# Nanobody substitutions against a Herpotrichiellaceae PPPDE domain

A glutamate on one of the target's helices stands out at this site, a negative charge beside a hydrophobic patch of leucine and isoleucine. The target is a PPPDE domain-containing protein from Herpotrichiellaceae, possibly just one domain of it, and the binder is a 116-residue nanobody. All structures here are computed, and each change in binding reflects how a structure prediction model rates the variant's interface, with nothing measured.

Target sequence: MAMMTVYEVQYTRLPAFHAAIYIQRDEAGGLLYHAVGSGVAGFQYEACATKRPQKTRSFYRMWPKGRVAVQDLPRVDLICQEVPVPRVQMVSGVHIQRDCRHWVYEALKDLRAAGVLQEISQKQ

Starting nanobody: EVQLVESGGGQVETGGSLRLSCQASGSLSVLSFVAWFRQRPGKEREFVATISIRDGTTTYGSSVKGRFTISRDNAKSTVYLQMNSLKPEDTAVYYCYAFGRPFESWGQGTQVTVSS

The predicted pose of the binder on its target:
Amino acid sequence: MAMMTVYEVQYTRLPAFHAAIYIQRDEAGGLLYHAVGSGVAGFQYEACATKRPQKTRSFYRMWPKGRVAVQDLPRVDLICQEVPVPRVQMVSGVHIQRDCRHWVYEALKDLRAAGVLQEISQKQ
Amino acid sequence: EVQLVESGGGQVETGGSLRLSCQASGSLSVLSFVAWFRQRPGKEREFVATISIRDGTTTYGSSVKGRFTISRDNAKSTVYLQMNSLKPEDTAVYYCYAFGRPFESWGQGTQVTVSS
């Protein structure tokens, strides 16, 4: 079963960072999953092909988060489409600003719960 | 937790039609989407079709687009896969899959056999 490494990737976007989920398919690059936009303009989910994040000028850092089987790629997109995109909300009287980093956290959590994202501890 | 039961599988001739049903144990409204996958003999499981519960948007795998239709009946808590113009390569076990945060569920599968 062919497995691909899943990463959280961050790019510089002053005054903060943009975060995404990246799945490396081959030496040239892979697939990117993220919430694009801003709190003011609104966010939308996007999945797209990309070159390796390290080759992007704004690349800041990335970490492996797990592995996914090639046959599960359609479920990655389907699950990510259903993760609520970020917006400002009130929780217990406190304004909570969710952004693309919160989206990535929630998406990874859902992918793991669905058994699509397998832990790195699966013995590399 | 939502349980899924598929039905409607069987044997059919090339060019024929079948309708698969996937009945959920509870309201579809707790789900985000329902999808059909299939596993052809000697192959890995592959995507067939999906329907978003929130807005009804449908998406199809390239090998079935134009021939298969996914739909739902919220009152019966059921999702359907209408399969037309069936070919021998559509022979597979068909699985219903549901996702709703925080859970997922697979049905047990139903066999579809398309004869020459």

Numbering runs sequentially along each chain rather than following an antibody scheme. The glutamate is target Glu82, and the patch is Leu78 and Ile79. Each trial is compared with the template, the best design so far.

## Trial 1: F99Y

F99Y, in CDR3, is predicted to improve binding greatly. Binder Phe99 lies against target Ile79, Asp110 and Ala114, whereas the tyrosine keeps Ile79 and trades the others for Glu82. Elsewhere, binder Arg45 gains packing and a backbone hydrogen bond with target Gln71, and binder Phe33 loses touch with Ile79. A ring with a polar tip plausibly suits this border between hydrophobic and charged surface. Tyr99 enters the template.

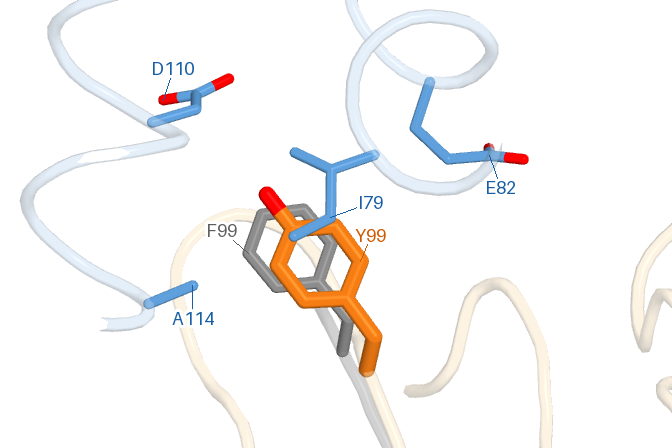
F99Y near target Ile79, Glu82, Asp110 and Ala114, with the old side chain gray, the new one orange and target residues blue. These views use one predicted model apiece and draw its polar contacts as dashes; the description keeps to bonds found in a majority of the models.

## Trial 2: F33I and R54K

With F33I in CDR1 and R54K in CDR2, predicted affinity falls sharply. Ile33 still touches target Leu78 and Glu82, and Lys54 preserves the salt bridge to Glu82, though binder Arg45 no longer packs against Gln71. Such similar contacts explain little of the drop, and neither substitution can be singled out. Both are discarded.

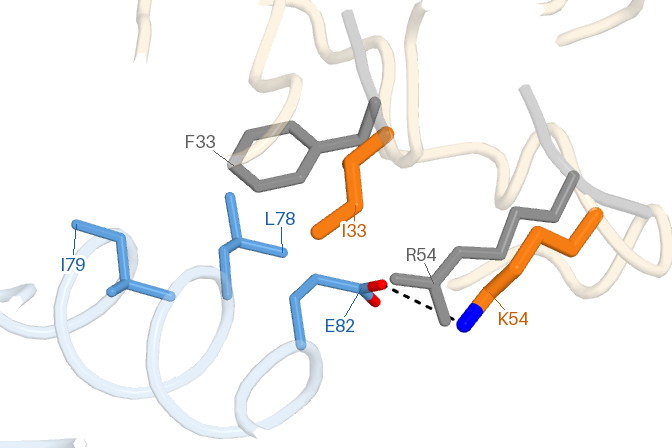
F33I and R54K beside target Leu78, Ile79 and Glu82.

## Trial 3: Y97R and E104Q

The CDR3 pair Y97R and E104Q is predicted to be very harmful. In the template, Tyr97 packs against target Arg75 and hydrogen-bonds to it, while Glu104 forms a salt bridge with it and touches Ala114. The variant cannot be placed reliably. Adding a positive charge and removing a negative one beside Arg75 may cause repulsion. The template stands.

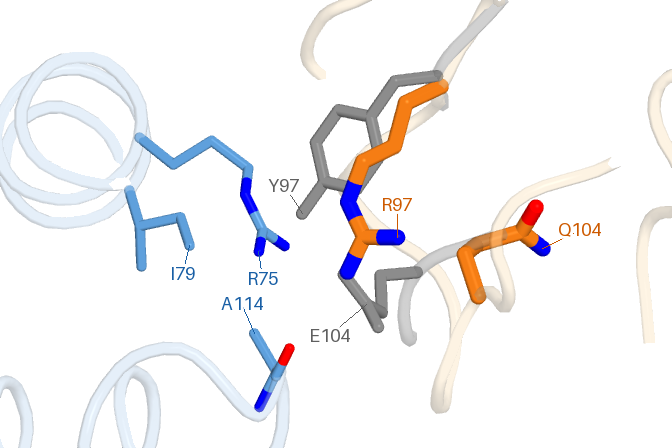
Y97R and E104Q overlaid on the template's pose, near target Arg75, Ile79 and Ala114.

## Trial 4: R101W

R101W is expected to make a far weaker binder. Arg101 in CDR3 forms salt bridges with target Glu106 and Asp110, and with tryptophan there the model finds no convincing arrangement. A bulky neutral ring probably cannot replace a positive charge between these carboxylates. Arg101 stays.

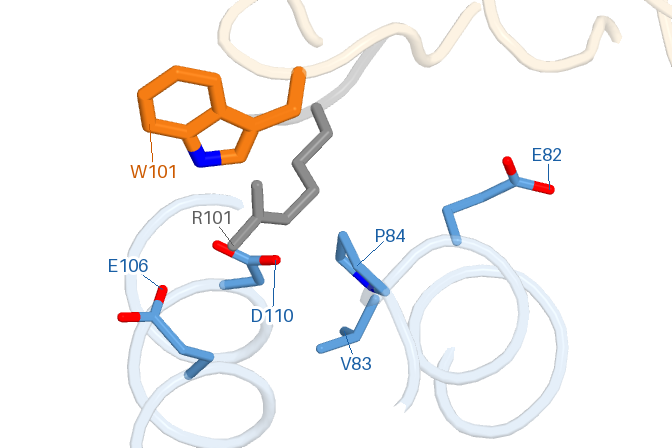
R101W superimposed on the template's pose, with target Glu82, Val83, Pro84, Glu106 and Asp110.

## Trial 5: R54K and Y99L

Together, R54K and Y99L are predicted to impair binding severely. Binder Arg54 pairs with target Glu82 and Tyr99 rests on Ile79 and Glu82, but the variant's position is too uncertain to assign contacts. Lysine keeps the charge without arginine's broad tip, and leucine lacks the flat ring, so either could matter. Neither is kept.

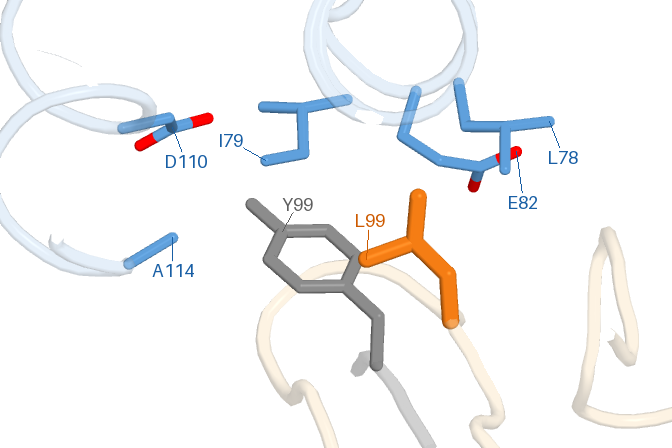
Y99L among target Leu78, Ile79, Glu82, Asp110 and Ala114.

## Trial 6: S32A and T57S

Predicted affinity rises with S32A in CDR1 and T57S in CDR2. Ala32 leans on target Glu82 as the serine does, and position 57 makes no lasting target contact with either side chain. The serine's hydroxyl appears dispensable, but the contacts do not account for the gain or show which substitution supplies it. Both join the template.

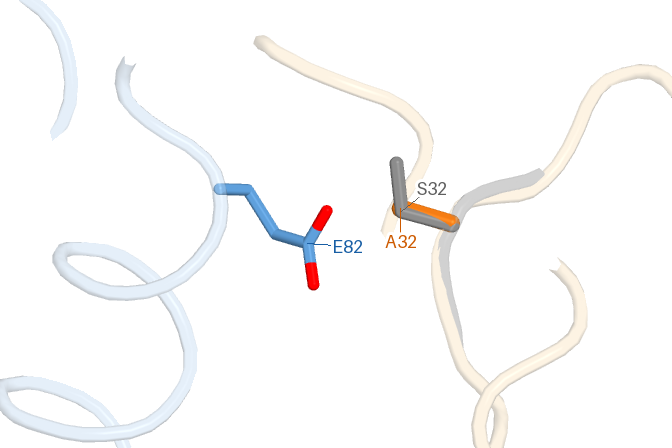
S32A next to target Glu82.

## Trial 7: F33Y

F33Y is predicted to be strongly harmful. Binder Phe33 sits on target Leu78 and Glu82, and the tyrosine variant has no dependable placement. The only addition is a hydroxyl, which may crowd the interface or be buried without a partner. The template retains Phe33.

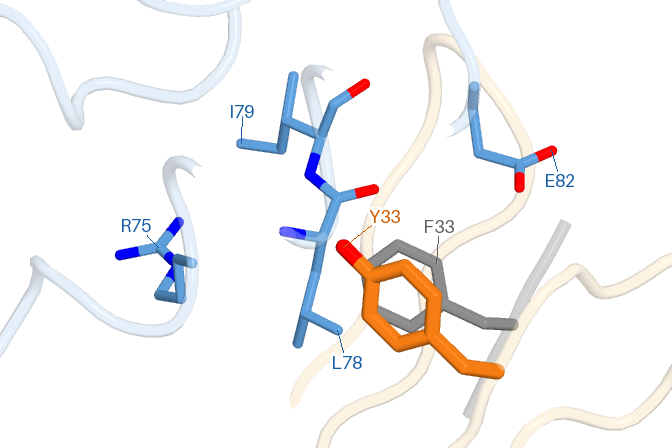
F33Y with target Arg75, Leu78, Ile79 and Glu82.

## Trial 8: R101L and P102Y

A much weaker binder is expected from R101L with P102Y. Binder Arg101 packs against target Glu82 and Asp110 and forms salt bridges with Glu106 and Asp110, while Pro102 only grazes Ala113 and Ala114. The variant's binding mode is unresolved. Losing the charge is a likely cause, as with R101W, although replacing proline may also disturb the loop. Both are dropped.

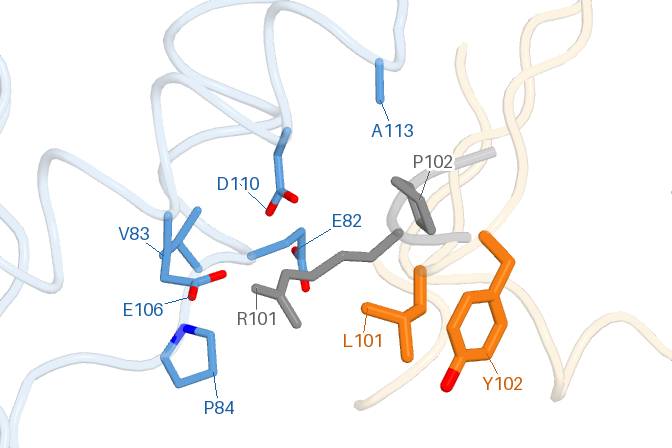
R101L and P102Y laid over the template's pose, near target Glu82, Val83, Pro84, Glu106, Asp110 and Ala113.

## Trial 9: E104N

E104N is predicted to be helpful. Binder Glu104 has a salt bridge to target Arg75. Asparagine gives this up, stays against Ala114 and hydrogen-bonds to that residue's backbone. An amide can donate a hydrogen bond where a carboxylate cannot, which may suit this spot better. Asn104 is carried forward.

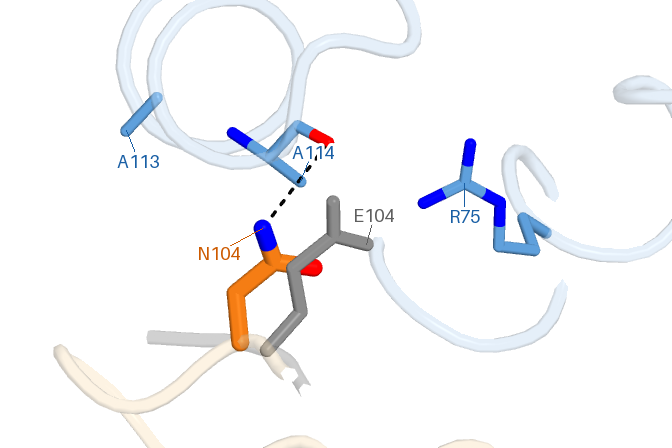
E104N beside target Arg75, Ala113 and Ala114.

## Trial 10: F33V and N104V

Predicted affinity falls steeply when F33V is combined with N104V. The template has Phe33 on target Leu78 and Glu82 and Asn104 bonded to the Ala114 backbone, whereas the variant cannot be positioned with confidence. Valine offers less surface than the ring and has no side-chain hydrogen bonding, so both losses may contribute. The template is unchanged.

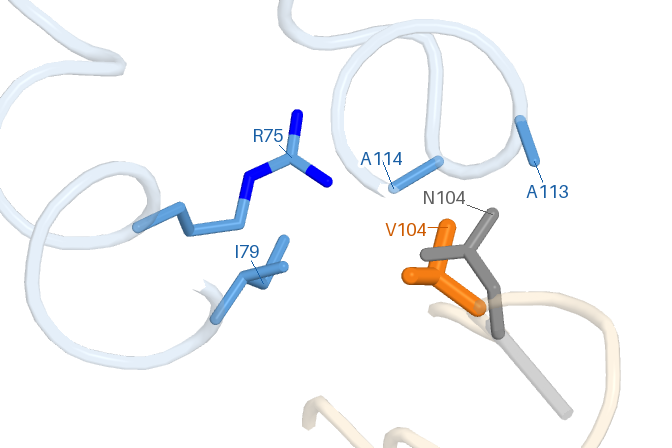
N104V overlaid on the template's pose, with target Arg75, Ile79, Ala113 and Ala114.

## Trial 11: R54F and N104D

R54F with N104D is predicted to impair binding heavily. Phenylalanine cannot reproduce Arg54's salt bridge to target Glu82, and aspartate, despite its similar shape, lacks the amide that Asn104 offers the Ala114 backbone. No trustworthy complex emerges, and the two effects cannot be separated. Neither substitution is adopted.

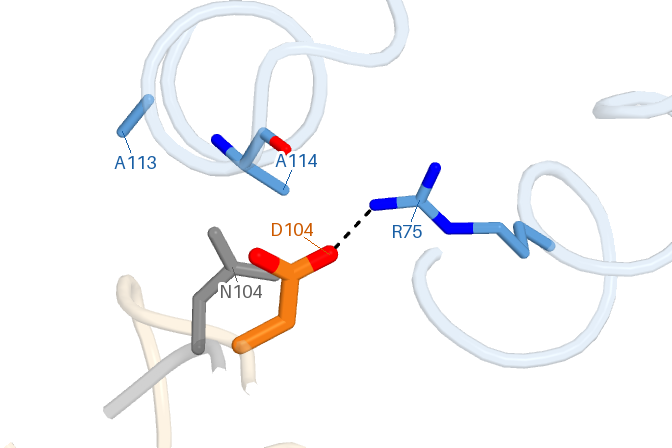
N104D near target Arg75, Ala113 and Ala114.

## Trial 12: F33Y

Tried on the template that now carries Asn104, F33Y is again expected to give a far weaker binder. Phe33's packing on target Leu78 and Glu82 once more gives way to an uncertain placement. The repeat suggests that the hydroxyl is a local problem, whichever of the two residues occupies position 104. Phe33 remains.

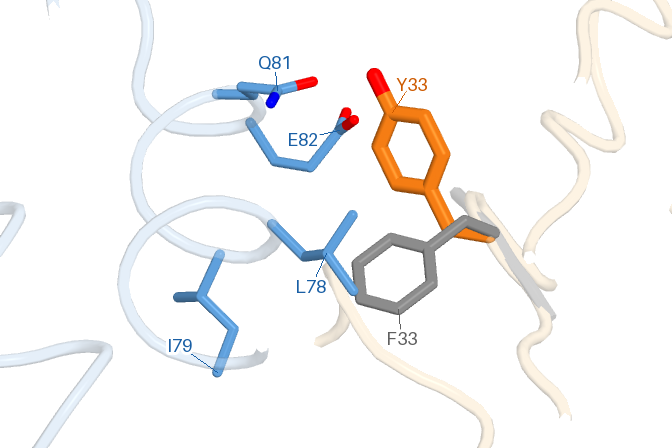
F33Y superimposed on the template's pose, beside target Leu78, Ile79, Gln81 and Glu82.

## Trial 13: G100R and P102G

G100R and P102G together are predicted to improve binding. Neither position holds a steady contact with the target, before or after. Between them, binder Arg101 shifts its packing from target Asp110 to Pro84 while keeping its salt bridges, and Asn104 loses its hydrogen bond to the Ala114 backbone. Moving the glycine and removing the proline may let CDR3 settle differently, an indirect effect attributable only to the pair. Both go into the template.

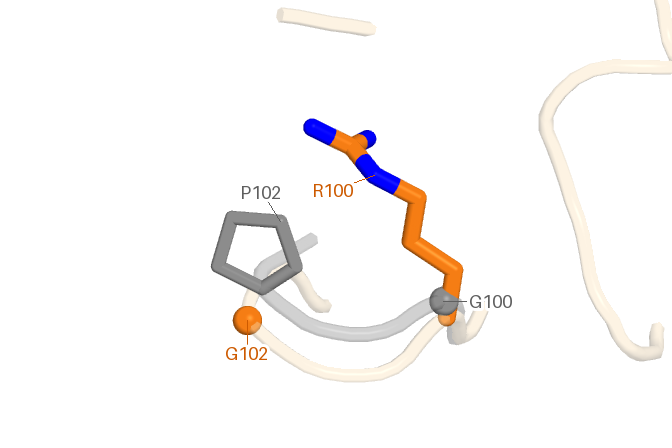
G100R and P102G, with no target residue close enough to be drawn.

## Trial 14: A32N

A32N is predicted to be harmless, leaving binding about the same. Asparagine touches target Glu82 just as alanine does, with no new hydrogen bond. The position seems to tolerate a modest polar side chain without profiting from it. The template keeps Ala32.

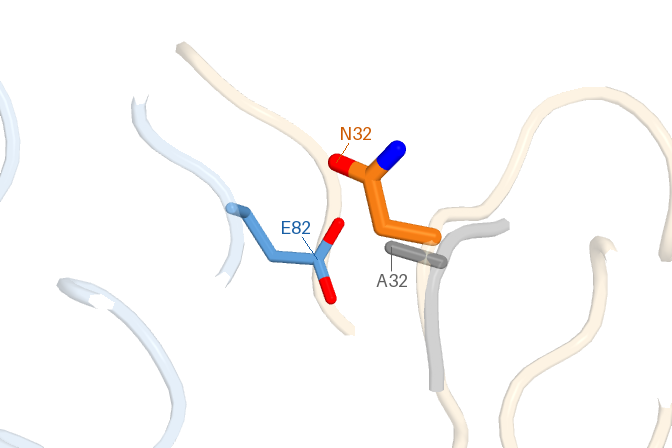
A32N against target Glu82.

## Trial 15: F33L and Y99I

The combination of F33L and Y99I is predicted to be very harmful. Binder Phe33 covers target Leu78, Tyr99 covers Ile79, and both touch Glu82. With the rings replaced, the model cannot settle on a complex. Branched aliphatic side chains may fit this stretch of helix poorly, although their separate effects are unknown. Both rings stay.

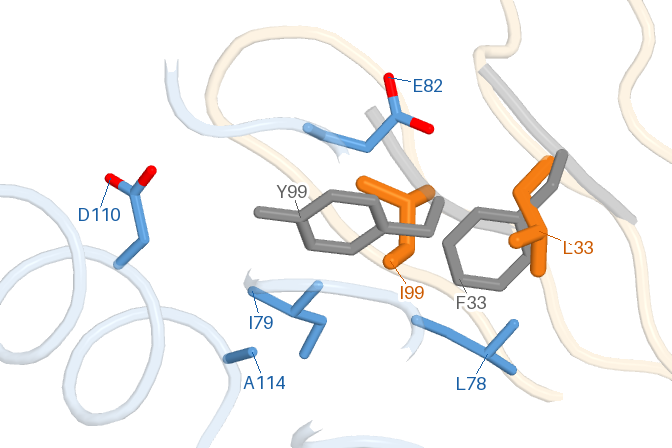
Y99I and F33L laid over the template's pose, with target Leu78, Ile79, Glu82, Asp110 and Ala114.

## Trial 16: Y99F and N104F

Predicted affinity falls with Y99F and N104F. Phe99 keeps the tyrosine's contacts with target Ile79 and Glu82. Phe104 still touches Ala114 but lacks the hydrogen bond that Asn104 makes to target Arg75 in this template. That missing bond may matter, and so may the hydroxyl at position 99, given trial 1. Neither substitution is retained.

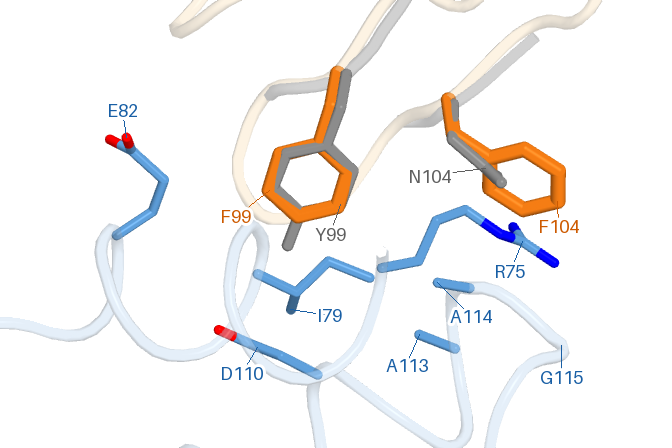
Y99F and N104F among target Arg75, Ile79, Glu82, Asp110, Ala113, Ala114 and Gly115.

## The resulting design

The best design overall comes from trial 13 and carries S32A, T57S, F99Y, G100R, P102G and E104N. Its interface is modelled with confidence, and it is expected to be a much stronger binder than the starting nanobody.

Final sequence: EVQLVESGGGQVETGGSLRLSCQASGSLSVLAFVAWFRQRPGKEREFVATISIRDGSTTYGSSVKGRFTISRDNAKSTVYLQMNSLKPEDTAVYYCYAYRRGFNSWGQGTQVTVSS

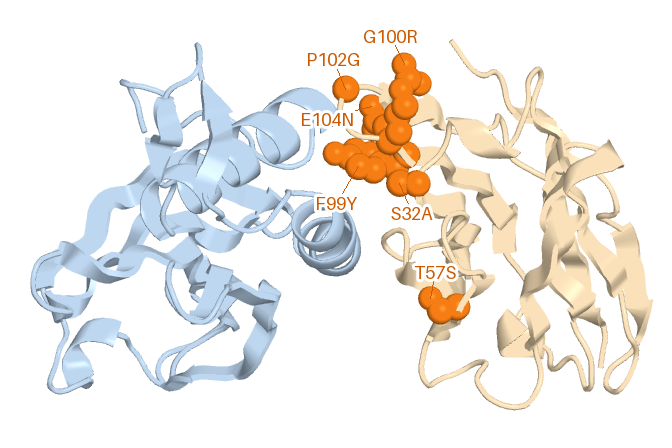
The whole final complex, with the target pale blue, the binder pale orange and side chains that differ from the start as orange spheres.

## What the target wants from a binder

The predictions favor aromatic rings over the helix bearing target Leu78, Ile79 and Glu82, with phenylalanine at binder position 33 and tyrosine at 99. They favor arginine facing the acidic residues, at 54 for Glu82 and at 101 for Glu106 and Asp110. Around target Arg75, they favor Tyr97 and a short neutral amide at 104. Position 32 accepts alanine or asparagine, and Arg100 with Gly102 appears to help through loop shape.

The framework also carries the modelled interface, though it is never varied. Binder Phe37 and Trp106 rest on target Arg75, Glu44 and Arg45 meet Gln71, and Phe47 covers Pro74 and Leu78, the latter with Thr50 of CDR2.

The clearest things to avoid, on these predictions, are tyrosine at 33 and tryptophan in place of Arg101. Aliphatic residues at 33 or 99, replacements for Arg54, arginine at 97 and hydrophobic residues at 104 also look unfavorable, but that evidence comes only from paired substitutions.